Interviewer: The target is a Rieske domain-containing protein from Flavobacteriaceae, or possibly one domain of it: MKKLIFFFSLLGILTACSNDDNVNQNPNLLDVNVNYFVDMNLPQFNALNFPSNPVYIGNQGNGGIYVMNTGPNQFVAWDAADPNHPFTNECPTMELDGIQVTCACEGNTYELFTGNFMESENELQYTLWAYRVTVNGNNTLQITN

The starting binder is an antibody Fv: VH: EVQLVQSGPELKKPGASVKVSCKASGYTSTTYAINWVRQAPGQGLEWMGWILTKTGRTTYADDFKGRFVFSLDTSVSTAYLQISSLKAEDTAVYYCERSQNYGNWGQGTLVTVSS VL: DIQVTQSPSSLSASVGDRVTITCITSTDVFILLNWYQQKPGKVPKLLISGIPGLRPGVPSRFSGSGSGTDFTLTISSLQPEDVATYYCLQNYSKPKTFGQGTKVEIK

Co-folded model of the target and the binder:
């Protein structure tokens, strides 16, 4: 009786550990190589010197990338494709409104500080697809997978 | 650098309809939602709803479901607000707004409804 | 709908005074609260987008603070050009909701 409970407990622990290894397990998006240099002294990117001012980078990742200053030397970068359905011409790059993005197909809405979903007509499984941001100094960034 | 230019003031009688235009000009690098905001004379700001420019998907605040219709003509980069069955209480300035990095507001359209 | 209660509805202060305006939301809106300035006869102007997001070109005497449900706009030293009505807006959920506005005047 006690040994059966012990075996089930051990098996449960192993299953939980497997779930932690599923980074980038989004079936809707491609793990596209991203290695993008940002110079915030340029007019295109100078908004990144101010918090809560997202900038769109086209032709990167699945739907492009939204990058945003979140505080002193702190930045986030998100794929601009809705992570909860395939990226298609019918469901294009999400539309920006302040620090939120909304899928024009289904109205899925996410906030750009943490990438969490906010509003949806459907049950959502995935938050925004994140990219790493490295602050290089000289008012520049590197955005990578 | 992007400007939202709205149509001119309108004087209407109760029961008529009006269509306010909001044209985006200048550089447009990404897709932004277009918000509509009402301000009655001497009153505060009131969010009416928005329209997503890629698909025309709309969301209306409860007080604006029915007589108020947002639409798009993407061929001329223009959003529209149509108000049907106008009432005196619809007298207000109507703004379009796009929440890009610096916030863009149209100059406002005064709609006056009087007998 | 998220209700936003803005206070005071009006205030009168001297040049150089510290002025505070508060907004309280009926539910947690995280940091998604904006502040607008509307001078008489003008269109609204965005001052702050999110709490840390002072807009470029906005004087540094303006600051926003708070998160969750309690938010404050501060003008550290009131200037004559700051005479306006100020509005907050919760941008967390739709419908977006404005505060009632605060009219700021010089004594």
């Amino acid at each position: 009786m006690k040994k059966l409970i012990f075996f089930f407990s051990l098996l449960g622990i192993l299953t939980a550990c497997s779930n932690d290894d599923n980074v980038n397990q989004n079936p809707n998006l491609l793990d596209v190589n991203v290695n993008y240099f940002v110079d915030m002294n340029l007019p295109q990117f100078n908004a990144l010197n101010f918090p809560s001012n997202p900038v769109y980078i086209g032709n990167q990742g699945n739907g492009g990338i939204y990058v945003m200053n979140t505080g002193p030397n702190q930045f986030v970068a998100w794929d601009a494709a809705d992570p909860n359905h395939p990226f298609t011409n019918e469901c294009p790059t999400m539309e920006l409104d302040g620090i939120q993005v909304t899928c024009a197909c289904e109205g899925n809405t996410y906030e750009l500080f943490t990438g969490n979903f906010m509003e949806s007509e459907n049950e959502l499984q995935y938050t925004l697809w994140a990219y790493r941001v490295t602050v290089n100094g000289n008012n520049t960034l590197q955005i990578t997978n | 650098e992007v400007q939202l230019v709205q149509s001119g003031p309108e004087l209407k009688k109760p029961g008529a309809s009006v269509k306010v235009s909001c044209k985006a000009s200048g550089y447009t690098s990404t897709t932004y939602a277009i918000n509509w905001v009402r301000q009655a004379p001497g009153q505060g700001l009131e969010w009416m709803g928005w329209i997503l420019t890629k698909t025309g998907r709309t969301t209306y605040a409860d007080d604006f479901k029915g007589r108020f219709v947002f639409s798009l003509d993407t061929s001329v980069s223009t959003a529209y607000l149509q108000i049907s069955s106008l009432k005196a209480e619809d007298t207000a300035v109507y703004y379009c707004e796009r929440s890009q990095n610096y916030g863009n507001w149209g100059q406002g359209t005064l709609v006056t409804v009087s007998s | 709908d998220i209700q936003v209660t803005q206070s005071p509805s009006s205030l009168s202060a001297s040049v150089g005074d510290r002025v505070t305006i508060t907004c309280i939301t009926s539910t947690d809106v995280f940091i998604l609260l904006n502040w607008y300035q509307q001078k008489p006869g003008k269109v609204p102007k965005l001052l702050i987008s999110g709490i840390p997001g002072l807009r470029p070109g906005v004087p540094s005497r303006f600051s926003g603070s708070g998160s969750g449900t309690d938010f404050t706009l501060t003008i550290s030293s009131l200037q004559p050009e700051d005479v306006a009505t100020y509005y907050c807006l919760q941008n967390y959920s739709k419908p977006k909701t404005f505060g009632q506005g605060t009219k700021v005047e010089i004594k």

Where do they meet?

Designer: On a patch of strands and loops. I number each chain sequentially, marking binder residues HC for heavy chain and LC for light. HC lies along the target strand carrying E95, L96 and D97 and reaches A104 to E106. LC covers target F50 to N53, I99, Q100, F113, M118 and E119. Every structure and every effect on binding here comes from computation, not experiment.

Interviewer: HC T53, in CDR-H2, hydrogen-bonds to target E95 through both backbone and side chain. Tell me plainly whether HC T53V is predicted to help or harm binding.

Designer: It harms, and no reliable pose emerges. Valine has threonine's shape without the hydroxyl, so the lost hydrogen bond is the likely cause.

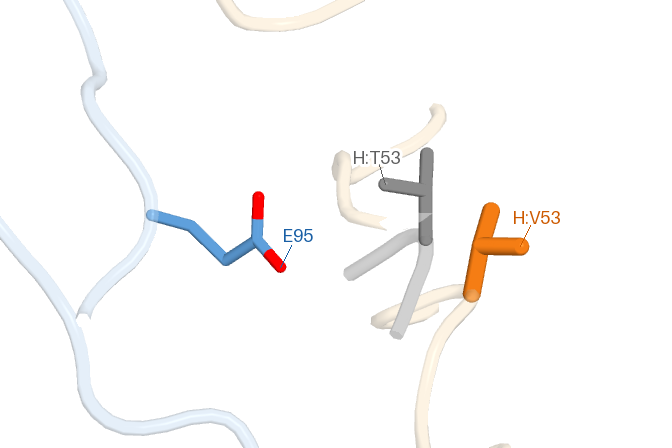
HC T53V beside target E95, with the old side chain gray, the new one orange and target residues blue. Here and below, any dashes link polar atoms that lie close in one sampled model; a bond that most other predictions lack is treated as absent in the text.

Interviewer: HC Y32, in CDR-H1, rests against target L96. Is HC Y32L harmful or helpful?

Designer: Harmful, the prediction says, and the placement becomes uncertain. Leucine is hydrophobic but may not replace the ring's broad surface.

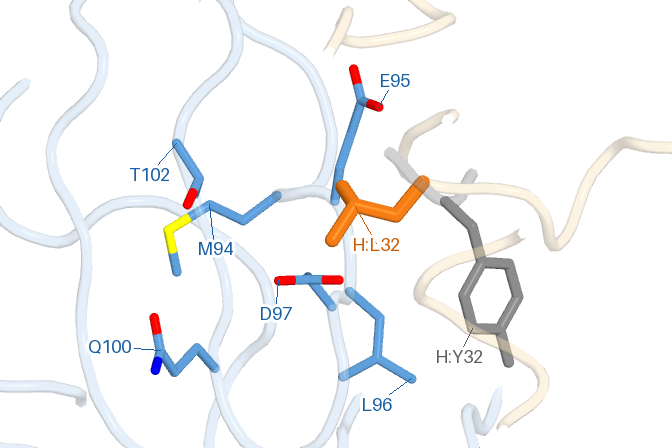
HC Y32L laid onto the earlier pose, near target E95, L96 and D97.

Interviewer: Back to HC T53 and its bonds to target E95. True or false: with HC T53D, predicted binding falls below the starting design's.

Designer: True, again without a dependable pose. Aspartate would put a negative charge beside a glutamate, where threonine offers a hydrogen-bond donor.

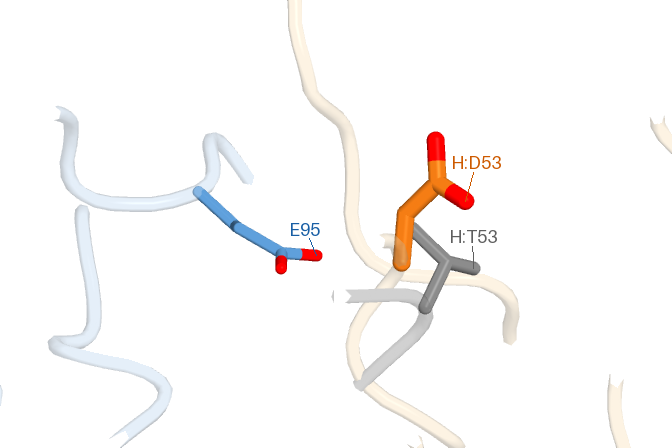
HC T53D beside target E95.

Interviewer: LC G50, in CDR-L2, only grazes target S52. After LC G50N, does the modelled binder hold on more or less avidly?

Designer: Much less avidly, it seems, with no convincing pose. There may be no room for a side chain, or the loop may need glycine's backbone freedom.

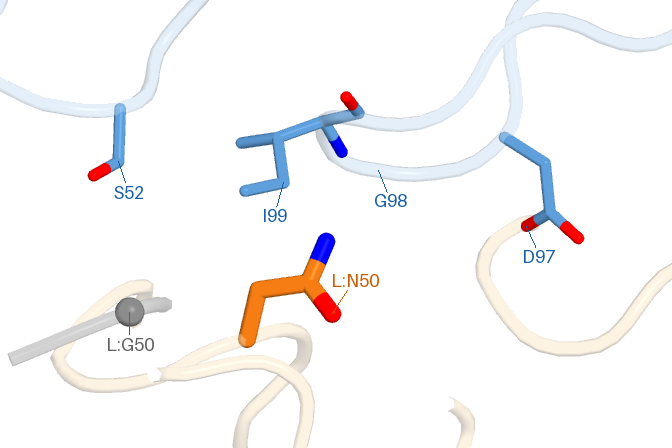
LC G50N near target S52, D97, G98 and I99.

Interviewer: LC S93, in CDR-L3, brushes target E119. Does LC S93T help or harm?

Designer: It harms predicted binding and leaves the pose in doubt. The hydroxyl survives, and so faint a contact doesn't explain the loss. We still have the starting design.

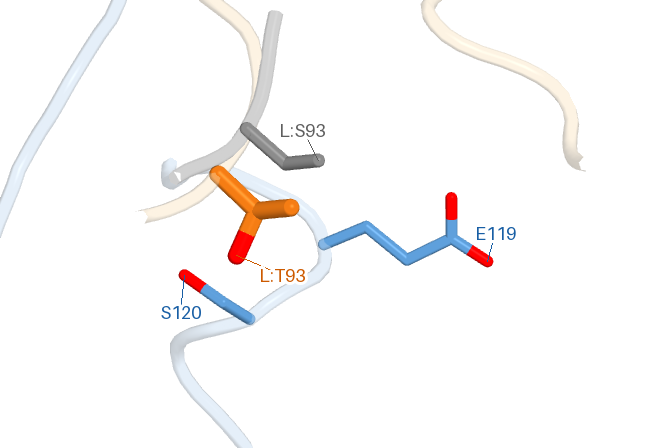
LC S93T near target E119 and S120.

Interviewer: LC R55, in CDR-L2, hydrogen-bonds to target N53. Is LC R55Q harmful or helpful?

Designer: Very helpful, by the prediction, and this becomes the best design so far. Glutamine keeps the bond to target N53 and adds one to the backbone of target P51, while LC L32 gains packing on target E111. A shorter, neutral amide probably fits this uncharged loop better.

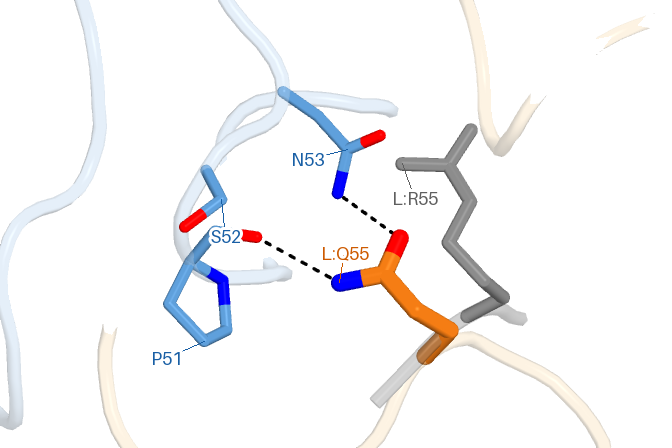
LC R55Q near target P51, S52 and N53.

Interviewer: HC L52, in CDR-H2, nestles against target E95, T102 and A104. True or false: with HC L52R, predicted binding is weaker than in the best design so far.

Designer: True, far weaker, and the complex can't be placed reliably. The nearby glutamate might seem to invite arginine, but this spot apparently suits compact, nonpolar packing.

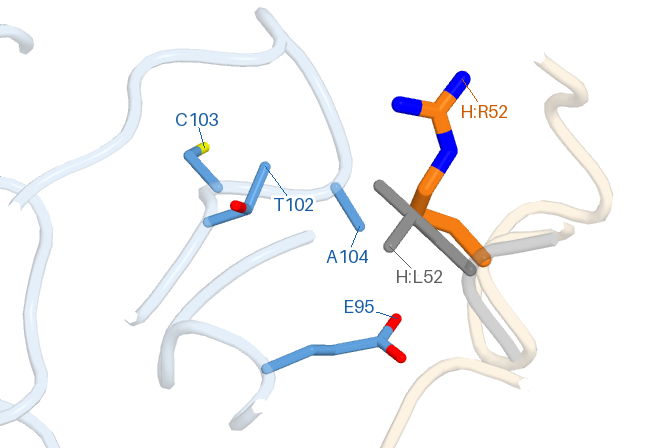
HC L52R laid onto the earlier pose, near target E95, T102 and A104.

Interviewer: LC Y92, in CDR-L3, leans on target M118. After LC Y92L, is binding more or less avid?

Designer: Much less avid in the model. Leucine still reaches target M118, but HC K54 stops packing on target A104, HC T55 loses its bond to that residue's backbone, and HC R57 stops packing on target E106. Perhaps the ring helps seat the whole Fv.

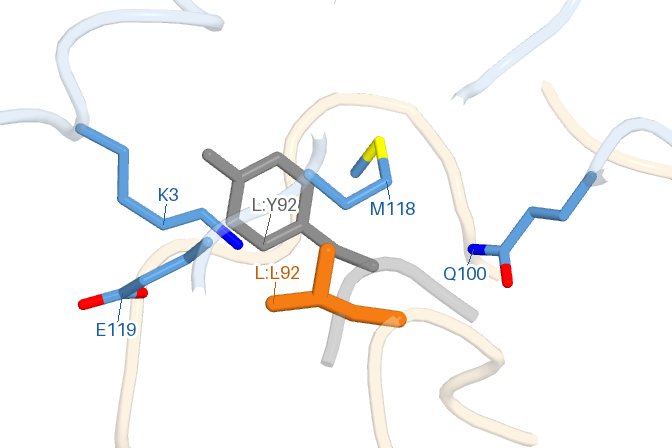
LC Y92L near target Q100, M118 and E119.

Interviewer: Now HC T31L/A33L with LC P52Y. In CDR-H1, T31 packs against target E95, and both T31 and A33 make backbone hydrogen bonds with target L96. LC P52, in CDR-L2, now just skims target P51. Does the combination help or harm?

Designer: It helps predicted binding, and all three edits carry forward. HC L31 keeps its backbone bond and packs against target Y56 and T93. HC L33 lies against target D97 but lacks alanine's backbone bond, and LC Y52 lightly touches target T70 and F113.

Elsewhere, LC L32 and N91 gain contacts with target Q100, while HC T30 leaves target Y56, LC F30 leaves target F113, and LC Q55 loses its bond to target N53. The leucines may fill space better, but no single edit can take the credit.

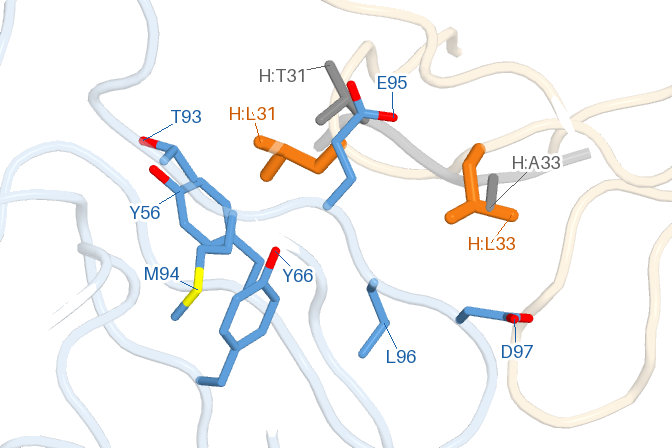
HC T31L/A33L near target Y56, T93, E95, L96 and D97.

Interviewer: Next is HC N35R/K54R/N101Y. Here N35 grazes target D97, K54 bonds through its backbone to target E95, and N101, in CDR-H3, brushes target A47 and N53. Harmful or helpful?

Designer: Very harmful, the model suggests, with no trustworthy pose. All three side chains grow, so crowding is plausible, but I can't single one out.

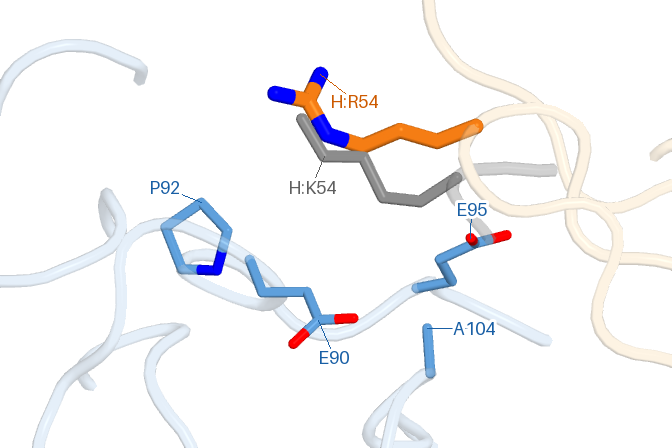
HC K54R laid onto the earlier pose, near target E90, P92, E95 and A104.

Interviewer: Consider HC L31T/K54L/R57K. L31 packs against target Y56 and T93 and bonds to L96, K54 has its backbone bond to target E95, and R57 both packs against target C105 and E106 and bonds to their backbones. True or false: predicted binding falls below the best design so far.

Designer: True, far below, and the pose is unresolved. Threonine has less nonpolar surface than leucine, and lysine can't reproduce arginine's spread of donors. Either could matter, as could losing the charge at HC 54.

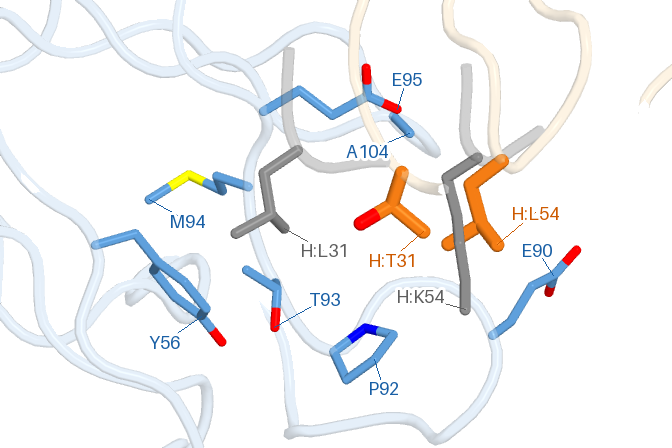
HC L31T/K54L laid onto the earlier pose, near target Y56, T93, E95 and A104.

Interviewer: Take HC T53L with LC I31N/L54Y. HC T53 bonds to target E95, LC I31 in CDR-L1 sits against target I99 and F113, and LC L54 in CDR-L2 skims target F50. More or less avid?

Designer: Far less avid, as computed, with no clear pose. The hydroxyl at HC 53 disappears again, and a polar amide faces a hydrophobic patch, though the effects can't be separated.

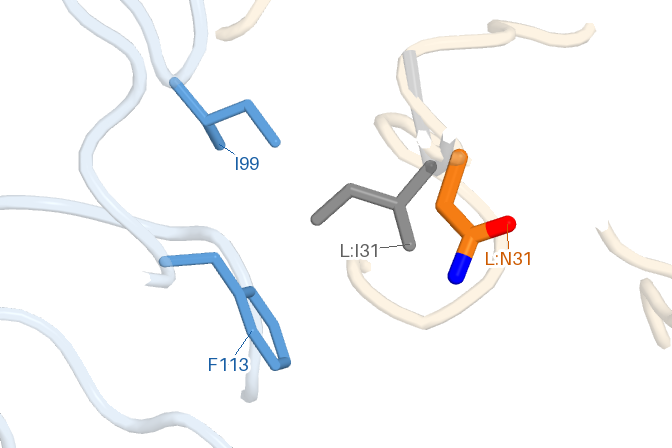
LC I31N laid onto the earlier pose, near target I99 and F113.

Interviewer: LC P56, in CDR-L2, stacks against target F50. Tell me plainly whether LC P56G helps or harms.

Designer: It greatly harms predicted binding. Glycine makes no lasting contact, and the binder shifts. HC L52 and K54 find new packing on target G107, C91 and C105, but HC L31 loses target Y56 and its bond to L96, and HC Y32 leaves target L96. Proline's rigid ring probably anchors this edge.

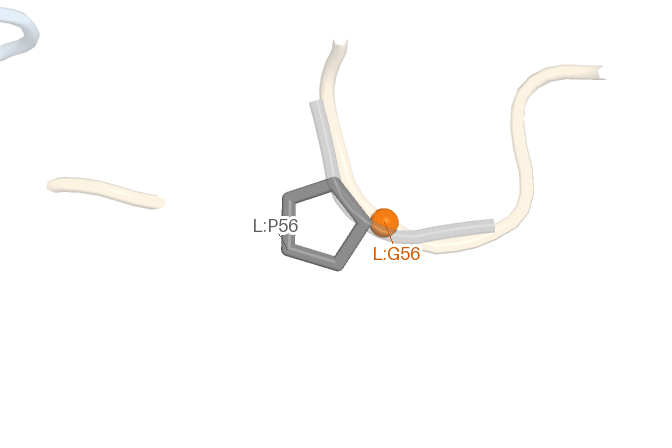
LC P56G, with the old binder laid onto the new pose and no target residue close enough to draw.

Interviewer: LC L54 has only that glancing contact with target F50. Is LC L54I alone harmful or helpful?

Designer: Very harmful, going by the model. Isoleucine grazes target N53 instead, and the binder moves, losing those same HC L31 and Y32 contacts while CDR-H2 gains packing on target C91, E106 and G107. Branching nearer the backbone may disturb the loop, though the local contacts don't explain so large a drop.

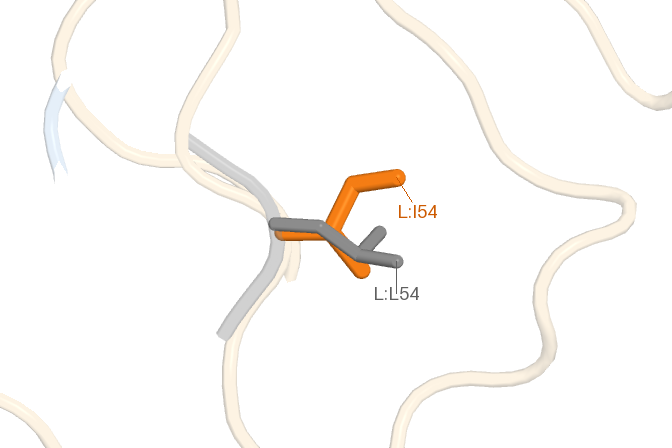
LC L54I, with the old binder laid onto the new pose and no target residue near enough to show.

Interviewer: LC N91, in CDR-L3, bonds to target Q100 through backbone and side chain. True or false: with LC N91T, predicted binding is weaker than in the best design so far.

Designer: False; it's predicted to bind better, so the edit stays. Threonine keeps both bonds. HC L33 gains a backbone bond to target E95, LC F30 regains target F113, and LC Y52 packs against target P51, although HC S99 loses its bond to target D97. The shorter polar side chain may let the partners settle closer.

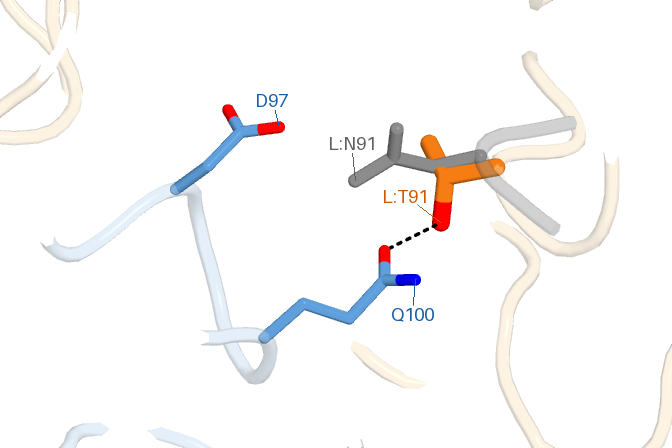
LC N91T near target D97 and Q100.

Interviewer: LC T91 now holds those bonds to target Q100. After LC T91F, is binding more or less avid?

Designer: Less avid, the prediction indicates. The ring packs against target I99 and Q100 and the backbone bond remains, but the side-chain bond goes. LC L32 also leaves target Q100, LC Y52 leaves target P51, and HC K54 trades target A104 for T93. Bulk seems a poor substitute for a small polar group.

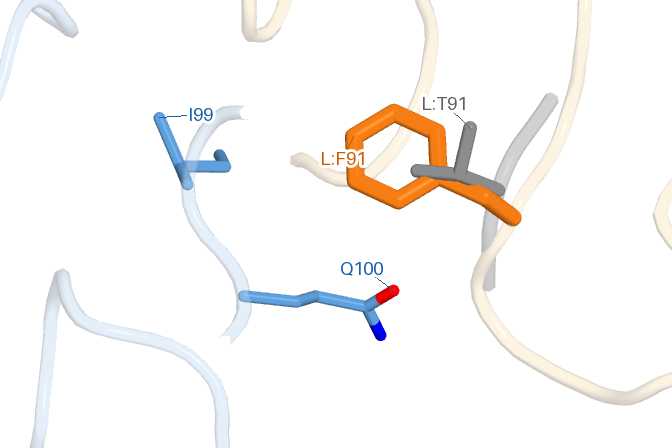
LC T91F near target I99 and Q100.

Interviewer: HC L33 now packs against target D97 and bonds through its backbone to target E95 and L96. Does HC L33K help or harm?

Designer: It harms predicted binding severely. Lysine forms a salt bridge with target D97 and bonds to target T102, and HC S99 regains its bond to target D97. But the backbone bond to target E95 goes, as does packing by HC W50 on target T102, LC F30 on target F113 and LC Y52 on target P51. Burying a charge and unsettling its neighbors probably costs more than the bridge repays.

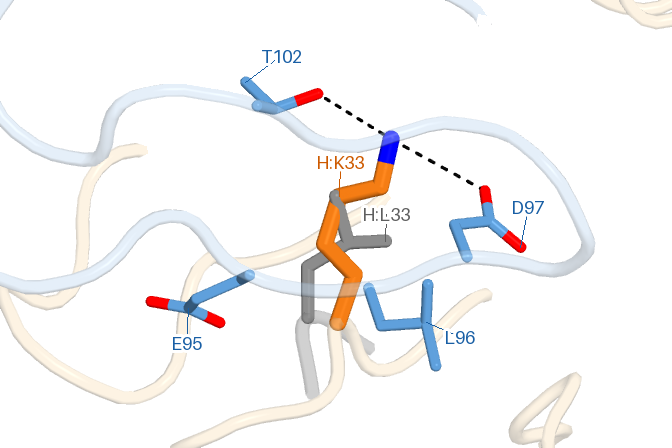
HC L33K near target E95, L96, D97 and T102.

Interviewer: Which design comes out best overall?

Designer: The one with HC T31L/A33L and LC P52Y/R55Q/N91T. Its interface is confidently modelled, and its predicted binding is far better than at the start.

Its sequence is: VH: EVQLVQSGPELKKPGASVKVSCKASGYTSTLYLINWVRQAPGQGLEWMGWILTKTGRTTYADDFKGRFVFSLDTSVSTAYLQISSLKAEDTAVYYCERSQNYGNWGQGTLVTVSS VL: DIQVTQSPSSLSASVGDRVTITCITSTDVFILLNWYQQKPGKVPKLLISGIYGLQPGVPSRFSGSGSGTDFTLTISSLQPEDVATYYCLQTYSKPKTFGQGTKVEIK

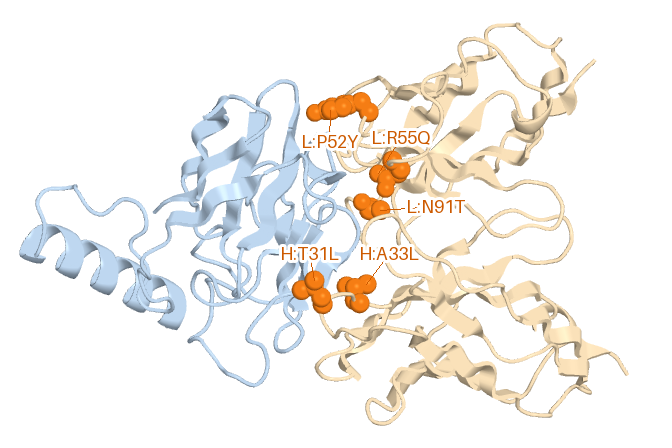
The final complex, with the target pale blue, the binder pale orange and side chains that differ from the start as orange spheres.

Interviewer: So what does this target want from a binder?

Designer: The predictions favor backbone pairing between CDR-H1 and target L96, with a hydroxyl at HC 53 for target E95 and a small polar residue at LC 91 for target Q100. They favor nonpolar packing at HC 52 and aromatic rings at HC 32 and LC 92, against target L96 and M118. Leucines at HC 31 and 33 and tyrosine at LC 52 are supported as a set. Along CDR-L2, they prefer glycine at 50, leucine at 54, proline at 56 against target F50, and glutamine over arginine at 55, although that glutamine's bonds don't persist in the final model.

They argue against placing an acid beside target E95, adding bulk at LC 91, or putting positive charges at HC 33 or 52 just because target acids lie nearby. They also warn against treating light contacts as free to change, since even conservative edits at LC 54 and 93 weaken predicted binding.